# Point mutations in a minibinder against an MmcB family DNA repair protein

The target is an MmcB family DNA repair protein from Alphaproteobacteria.

Target sequence: MESGDVRRGVFRWLVRAGVMPLAEVSLGCGRRADVLGADTAGRLTLVEIKVSLADLRGDRKWPDYLDWCDRFFWAVPEPLAAAVVGEAFAPERTGVLVADRYDAALIRDAPWLPLSAARRKAETLRFARAAACRLAVASDPEMMAFADA

Starting binder sequence: MSEAEKMLAFVRAGDPSSAYDIEGLYNFFRRIVRVYDAFEGTFEGANARPRIRSRRTALRIIEALERIAARYARQ

The predicted pose of the binder on its target:
């Protein structure tokens, strides 16, 4: 089970929910989210993908993400569902999706803990600029050399 | 439209260019029903009710996929 397979199911689930996703999105704190999505109200859903127990237990920096999204989900393949629902993964603050390359399903919903208006504005702009850059580069790959200024 | 209704609409369209793998989706949602059954009672409180509705939705998706598969078998 590869992370790209889980991400494909997560993308399908998010898009059906009206949340437009990008993979590998840099946040204002400098960390990179596996998936960040924006809905029509500009609310930000962050999804972290874990595909092995070693991957899940080795990530000690995941709490850094909680101040950079309006809600947070773990996304895992089915065999990891029991591990990620436990107390070590903040069940009062985080949700859980089970996903594969075909789809995703909600196992535990996540509470909405809204970002400040200022942070939401800044991170939504960062998201929009990232999306625009990827679209431009897809049309003209040489443009990547110009994108870092 | 709810997330489940959007999924059912995509499956019911049956458009080969929409590229849903009927067997893969069927197997996924059957596994999800088993996951919900395995976690019965585990999510007491605020999260329990959404899971019950999600299980019912997964069963409805499975039934829709079975009907689509039966239609293609007749072609």
């Amino acid at each position: 089970m590869e992370s790209g397979d889980v991400r494909r199911g997560v993308f399908r689930w998010l898009v059906r929910a009206g949340v437009m996703p990008l993979a590998e999105v840099s946040l204002g704190c400098g960390r990179r989210a596996d998936v960040l999505g924006a809905d029509t109200a500009g609310r930000l859903t962050l999804v972290e993908i874990k595909v092995s127990l070693a991957d899940l237990r080795g990530d000690r920096k995941w709490p850094d993400y909680l101040d950079w999204c309006d809600r947070f989900f773990w996304a895992v393949p089915e065999p990891l569902a029991a591990a990620v629902v436990g107390e070590a993964f903040a069940p009062e603050r985080t949700g859980v999706l089970v996903a594969d390359r075909y789809d995703a399903a909600l196992i535990r919903d996540a509470p909405w803990l809204p970002l400040s208006a200022a942070r939401r504005k800044a991170e939504t702009l960062r998201f929009a600029r990232a999306a625009a850059c990827r679209l431009a580069v897809a049309s003209d790959p040489e443009m990547m050399a110009f994108a870092d200024a | 439209m709810s997330e489940a209704e959007k999924m059912l609409a995509f499956v019911r369209a049956g458009d080969p260019s929409s590229a849903y793998d009927i067997e893969g989706l069927y197997n996924f949602f059957r596994r999800i029903v088993r996951v919900y059954d395995a976690f019965e009672g585990t999510f007491e409180g605020a999260n329990a009710r959404p899971r019950i509705r999600s299980r019912r939705t997964a069963l409805r998706i499975i039934e829709a996929l079975e009907r689509i598969a039966a239609r293609y078998a007749r072609q």

All structures and binding outcomes here are predicted rather than measured.

## 1. Asparagine in place of Phe39

In silico, affinity falls sharply with asparagine in place of the binder's Phe39. The phenylalanine, on helix 2, covers a nonpolar patch formed by the target's Ala81, Ala82, Val85 and Ile107. The variant yields no reliable complex, probably because a short polar amide suits this patch poorly. The starting sequence remains the working design.

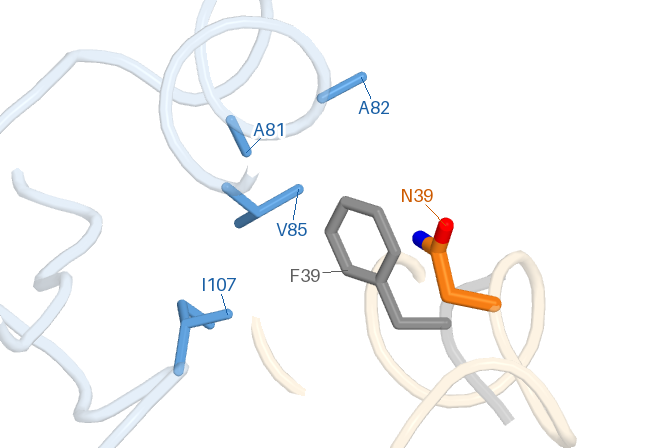
Asparagine (orange) in place of Phe39 (gray), overlaid on the earlier pose, with target Ala81, Ala82, Val85 and Ile107 in blue. Only one of the repeated predictions is pictured each time, with dashes for its possible hydrogen bonds; a bond that most other predictions lack is treated as absent in the text.

## 2. Tyrosine in place of Phe28

The variant with tyrosine in place of Phe28 is dropped, with far weaker predicted binding. This helix 2 ring lies against target strand residues Val98, Ala99, Asp100, Asp103, Ala104 and Ala105. Adding just a hydroxyl leaves the binder's placement uncertain, suggesting a site with no room or partner for that group.

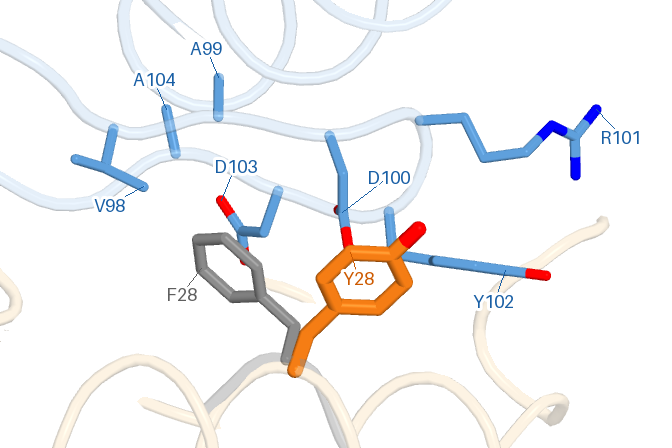
Tyrosine in place of Phe28, overlaid on the earlier pose beside target Val98 through Ala104.

## 3. Lysine in place of Phe28

The modelled interaction suffers greatly with lysine in place of Phe28. No dependable binding arrangement emerges. A flexible, charged chain presumably cannot replace the flat ring, even with the target's Asp100 and Asp103 nearby. Phenylalanine stays.

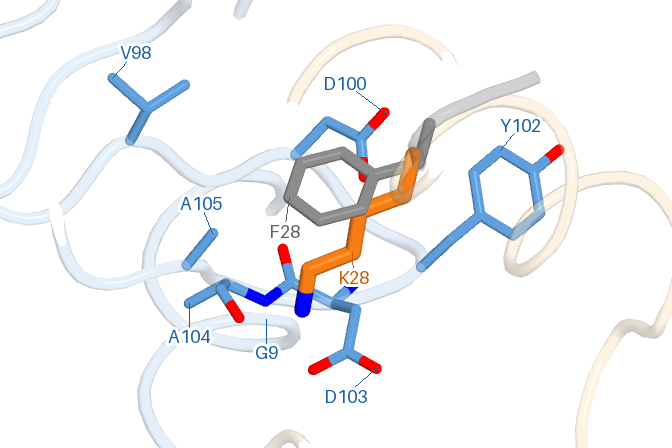
Lysine in place of Phe28, overlaid on the earlier pose near target Val98, Asp100 and Asp103.

## 4. Glutamate in place of Asp21

Computed affinity improves greatly with glutamate in place of Asp21. The helix 2 aspartate touches only the target's Tyr102. Glutamate keeps that contact and adds salt bridges to target Arg8 and Arg12, apparently because its extra methylene brings the charge within reach. The binder's Glu3 also gains a salt bridge to target Arg16 and contact with Ala17. Glu21 enters the working design.

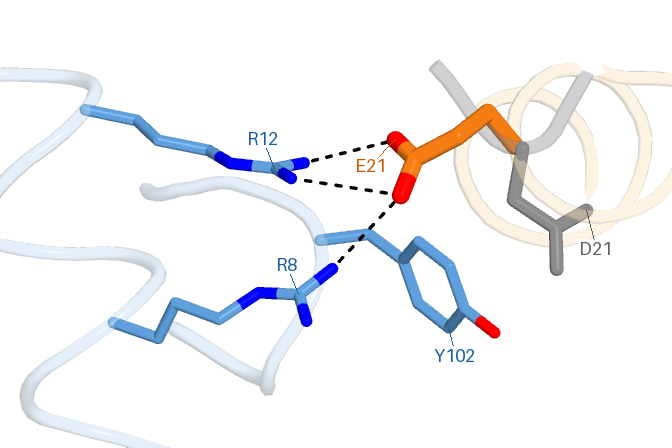
Glutamate in place of Asp21, with target Arg8, Arg12 and Tyr102.

## 5. Asparagine in place of Phe28

The variant with asparagine in place of Phe28 is discarded, as it is predicted to bind far worse. It cannot be placed on the target with confidence. The small polar group likely leaves bare much of the strand surface that the ring covers.

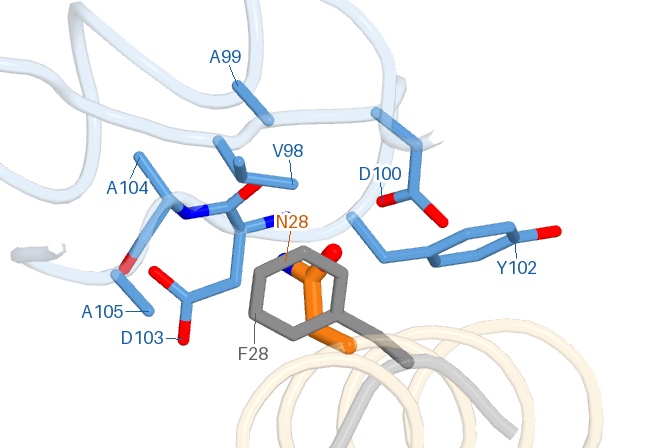
Asparagine in place of Phe28, overlaid on the earlier pose near target Val98, Asp100 and Ala105.

## 6. Tyrosine in place of Glu3

The predicted interaction suffers badly with tyrosine in place of Glu3. From helix 1, glutamate rests against the target's Trp13, Arg16 and Ala17, hydrogen bonding to the tryptophan and forming a salt bridge with the arginine. Tyrosine engages only Arg16, through packing and a hydrogen bond, and the binder's Leu25 leaves target Asp103. Losing the charge pair and the Trp13 bond plausibly explains the decline. Glu3 is retained.

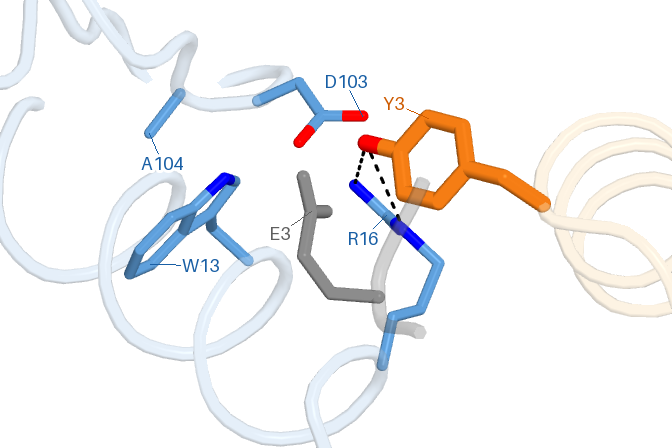
Tyrosine in place of Glu3, with the earlier binder overlaid on the new pose near target Trp13 and Arg16.

## 7. Leucine in place of Met7

In silico, affinity declines with leucine in place of Met7. Both side chains lean on the target's Arg16 from helix 1, so the contacts do not explain the difference. The working design keeps methionine.

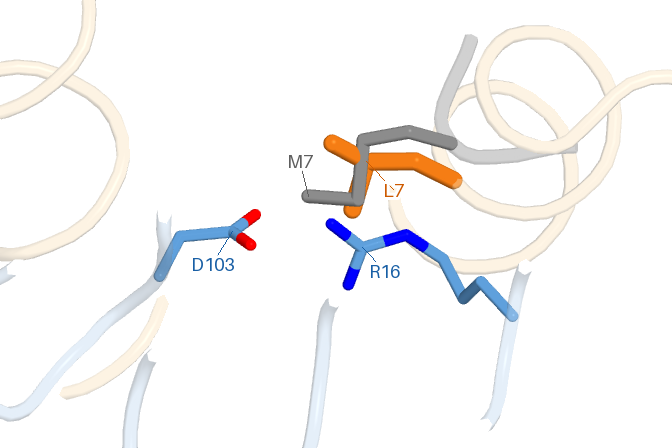
Leucine in place of Met7, with target Arg16 and Asp103.

## 8. Leucine in place of Pro50

The variant with leucine in place of Pro50 is kept, with better predicted binding. Proline, in helix 3, has no lasting contact with the target, whereas leucine reaches its Leu106 and Arg108. The binder's Asn47 also gains contact with target Arg108 and a hydrogen bond to the Asp109 backbone, although binder Leu25 parts from target Asp103. The benefit may come from the longer reach, from relieving a helix of proline, or both.

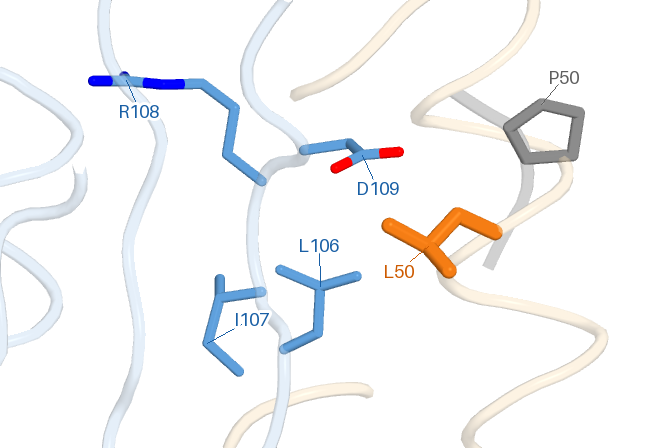
Leucine in place of Pro50, with target Leu106 through Asp109.

## 9. Glutamine in place of Leu50

The modelled interaction is essentially unaffected by glutamine in place of Leu50. Glutamine still meets the target's Leu106, but neither it nor the binder's Asn47 rests on target Arg108. The advantage over proline therefore seems to require neither those Arg108 contacts nor a fully nonpolar side chain. Leu50 stays.

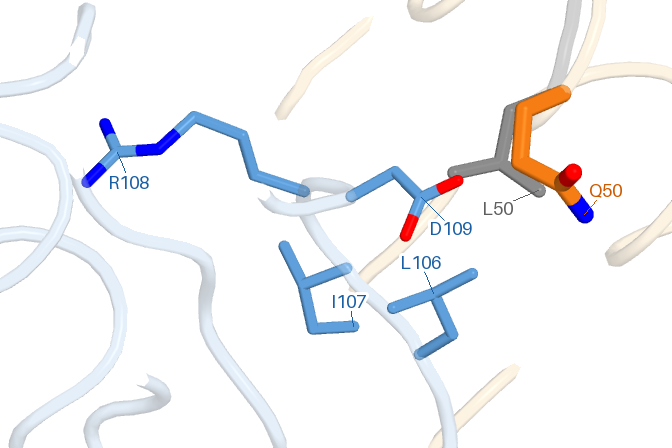
Glutamine in place of Leu50, with target Leu106 through Asp109.

## 10. Glycine in place of Phe28

Computed affinity drops steeply with glycine in place of Phe28, and the mutation is rejected. No trustworthy complex results. Glycine removes the whole side chain that covers the target's strands and may also loosen helix 2.

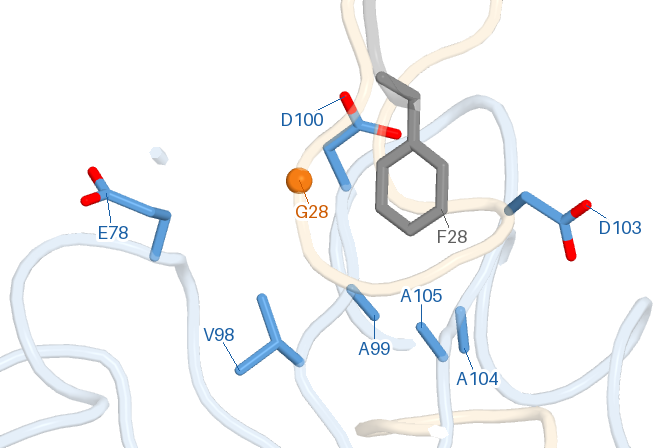
Glycine in place of Phe28, overlaid on the earlier pose near target Val98, Asp100 and Ala105.

## 11. Isoleucine in place of Asn47

The variant with isoleucine in place of Asn47 is dropped, with far poorer expected binding. This helix 3 position still touches the target's Arg108 but no longer bonds to the Asp109 backbone. Elsewhere, binder Glu3 loses its hydrogen bond to target Trp13 and its packing against Arg16, and binder Phe43 leaves target Arg108. These scattered losses suggest that the branched, nonpolar residue shifts how the binder sits.

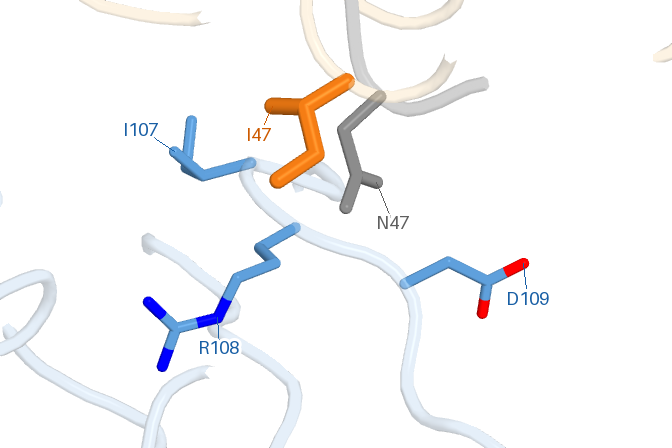
Isoleucine in place of Asn47, with target Ile107, Arg108 and Asp109.

## 12. Methionine in place of Phe39

The predicted interaction is little changed by methionine in place of Phe39. Methionine holds the target's Ala81 and Val85 while giving up Ala82 and Ile107. Set beside the asparagine result, this implies that the patch needs nonpolar bulk, though not necessarily a ring. Phe39 remains.

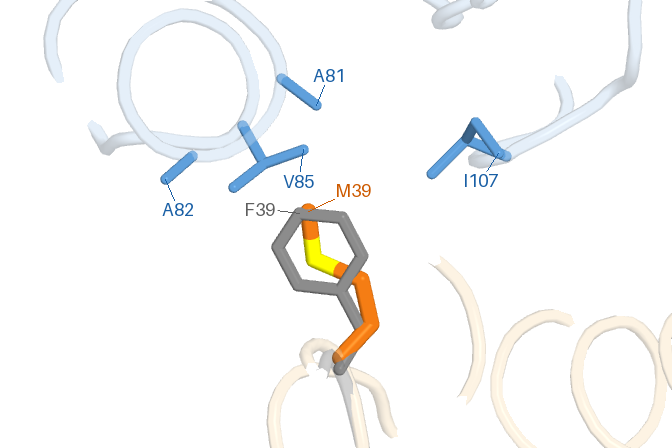
Methionine in place of Phe39, with target Ala81, Ala82, Val85 and Ile107.

## 13. Isoleucine in place of Phe28

In silico, affinity falls far below that of the working design with isoleucine in place of Phe28. The binder again lacks a well-defined position. Hydrophobicity alone appears insufficient here, and the ring's flat shape probably matters too. Phenylalanine is retained.

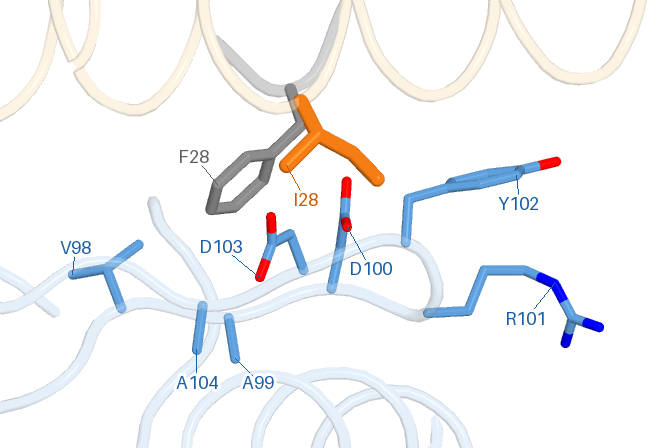
Isoleucine in place of Phe28, overlaid on the earlier pose beside target Val98 through Ala104.

## 14. Histidine in place of Asn47

The variant with histidine in place of Asn47 shows no clear gain or loss in predicted binding. Like isoleucine, histidine keeps contact with the target's Arg108 and forfeits the Asp109 hydrogen bond. That bond thus looks dispensable, and isoleucine's penalty more likely reflects its shape or lack of polarity. Asn47 stays.

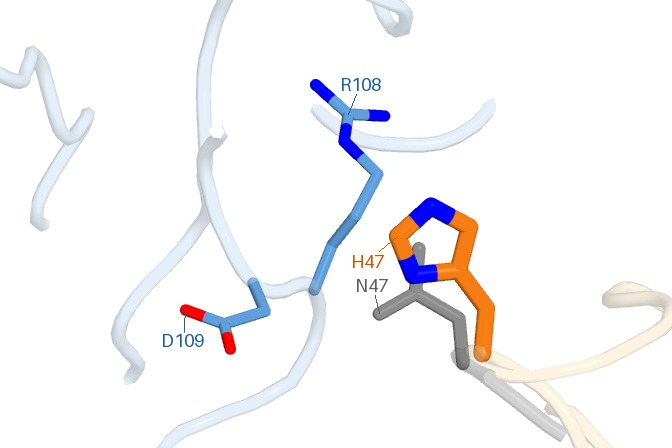
Histidine in place of Asn47, with target Arg108 and Asp109.

## 15. Threonine in place of Ser2

The computed interaction is about the same with threonine in place of Ser2. Neither residue makes persistent contact with the target from this loop at the binder's N-terminus, consistent with a neutral result. The mutation is not carried forward.

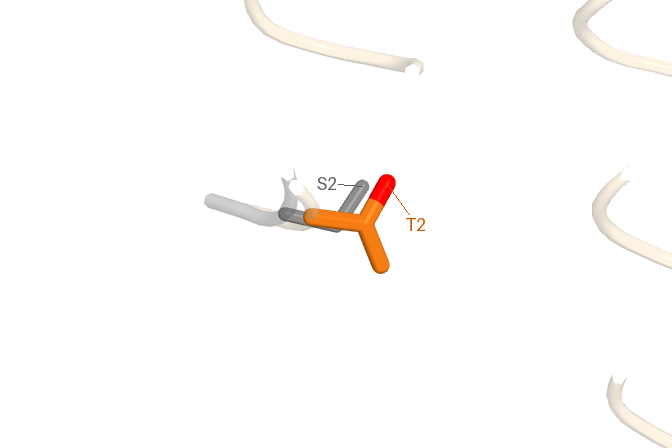
Threonine in place of Ser2, with no target residue near enough to show.

## 16. Tyrosine in place of Ile32

Predicted affinity declines sharply with tyrosine in place of Ile32. The isoleucine, one helical turn from the binder's Phe28, fits against the target's Val98 and Ala105. The variant gives no credible bound structure, perhaps because the long, polar-tipped ring cannot fit this close nonpolar contact. Ile32 remains.

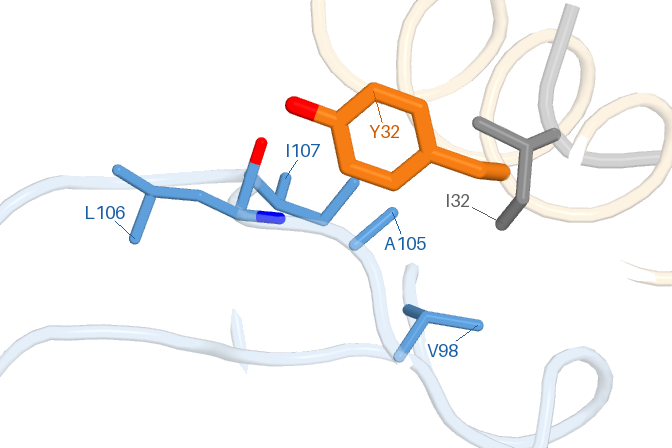
Tyrosine in place of Ile32, overlaid on the earlier pose near target Val98, Ala105 and Ile107.

## 17. Arginine in place of Ile32

The variant with arginine in place of Ile32 is set aside, with far weaker modelled binding. Arginine touches the target's Ala105 and hydrogen bonds to the Ala104 backbone, but loses Val98. The binder's Phe28 also separates from target Ala99 and Ala105. The new bond seems a poor exchange for the disturbed packing.

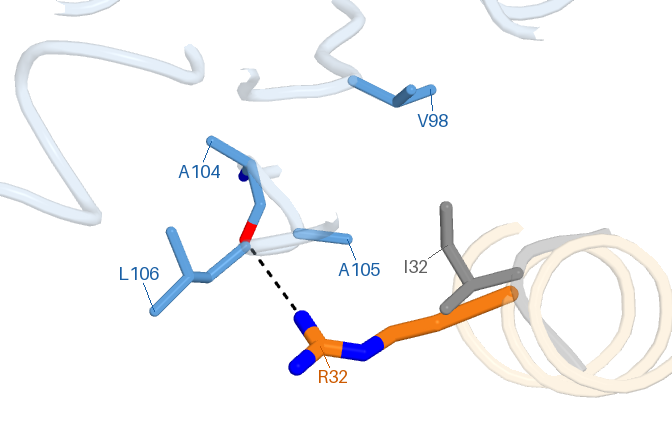
Arginine in place of Ile32, with target Val98, Ala104 and Ala105.

## 18. Glutamate in place of Tyr20

The predicted interaction benefits from glutamate in place of Tyr20. The helix 2 tyrosine only grazes the target's Tyr102, whereas glutamate hydrogen bonds to it and forms a salt bridge with neighboring Arg101. The binder's Leu25 also regains target Asp103. An acidic group likely complements this target loop better than a loosely placed ring. Glu20 joins the working design.

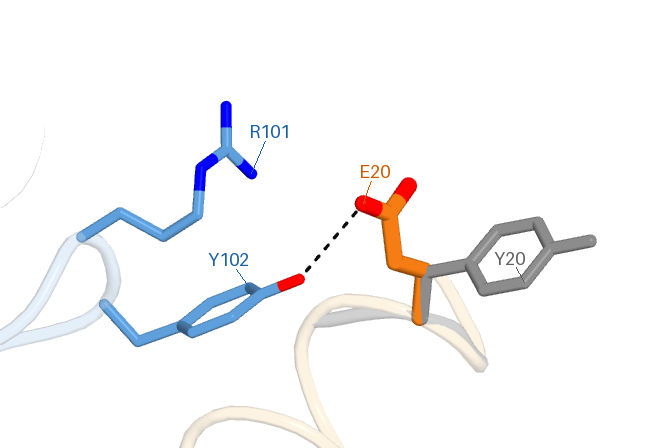
Glutamate in place of Tyr20, with target Arg101 and Tyr102.

## The resulting design and the target's preferences

The best design carries glutamate in place of both Tyr20 and Asp21, and leucine in place of Pro50. Its interface is modelled with confidence, and it is predicted to bind far better than the starting design.

Final binder sequence: MSEAEKMLAFVRAGDPSSAEEIEGLYNFFRRIVRVYDAFEGTFEGANARLRIRSRRTALRIIEALERIAARYARQ

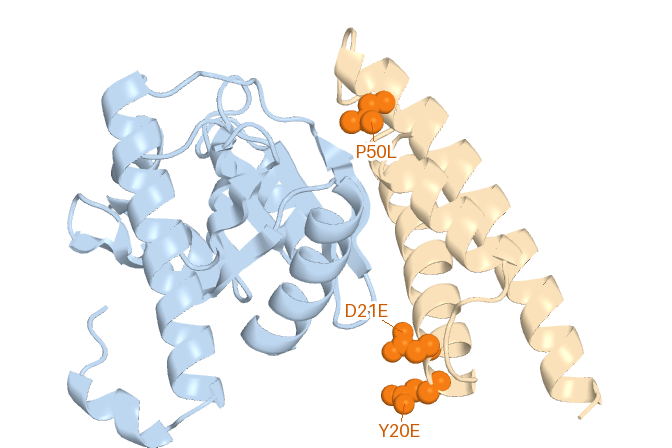
The final complex, with the target pale blue, the binder pale orange, and binder Glu20, Glu21 and Leu50 as orange spheres.

The predictions favor a nonpolar core on the binder's helix 2. Phe28 outperforms every replacement tried against the target's strands, compact Ile32 suits target Val98 and Ala105, and position 39 takes a large nonpolar residue, either phenylalanine or methionine.

Around that core, they favor binder glutamates that reach target arginines: Glu3 to Arg16, Glu20 to Arg101, and Glu21 to Arg8 and Arg12. On helix 3, leucine or glutamine serves at position 50, and asparagine or histidine at 47.

The predictions argue against replacing the binder's Phe28, and against long polar or charged residues at 32, asparagine at 39, isoleucine at 47 and proline at 50. They also disfavor leucine at 7, and tyrosine at 3 or 20 or the shorter aspartate at 21, where each forgoes the charge pairing that glutamate provides.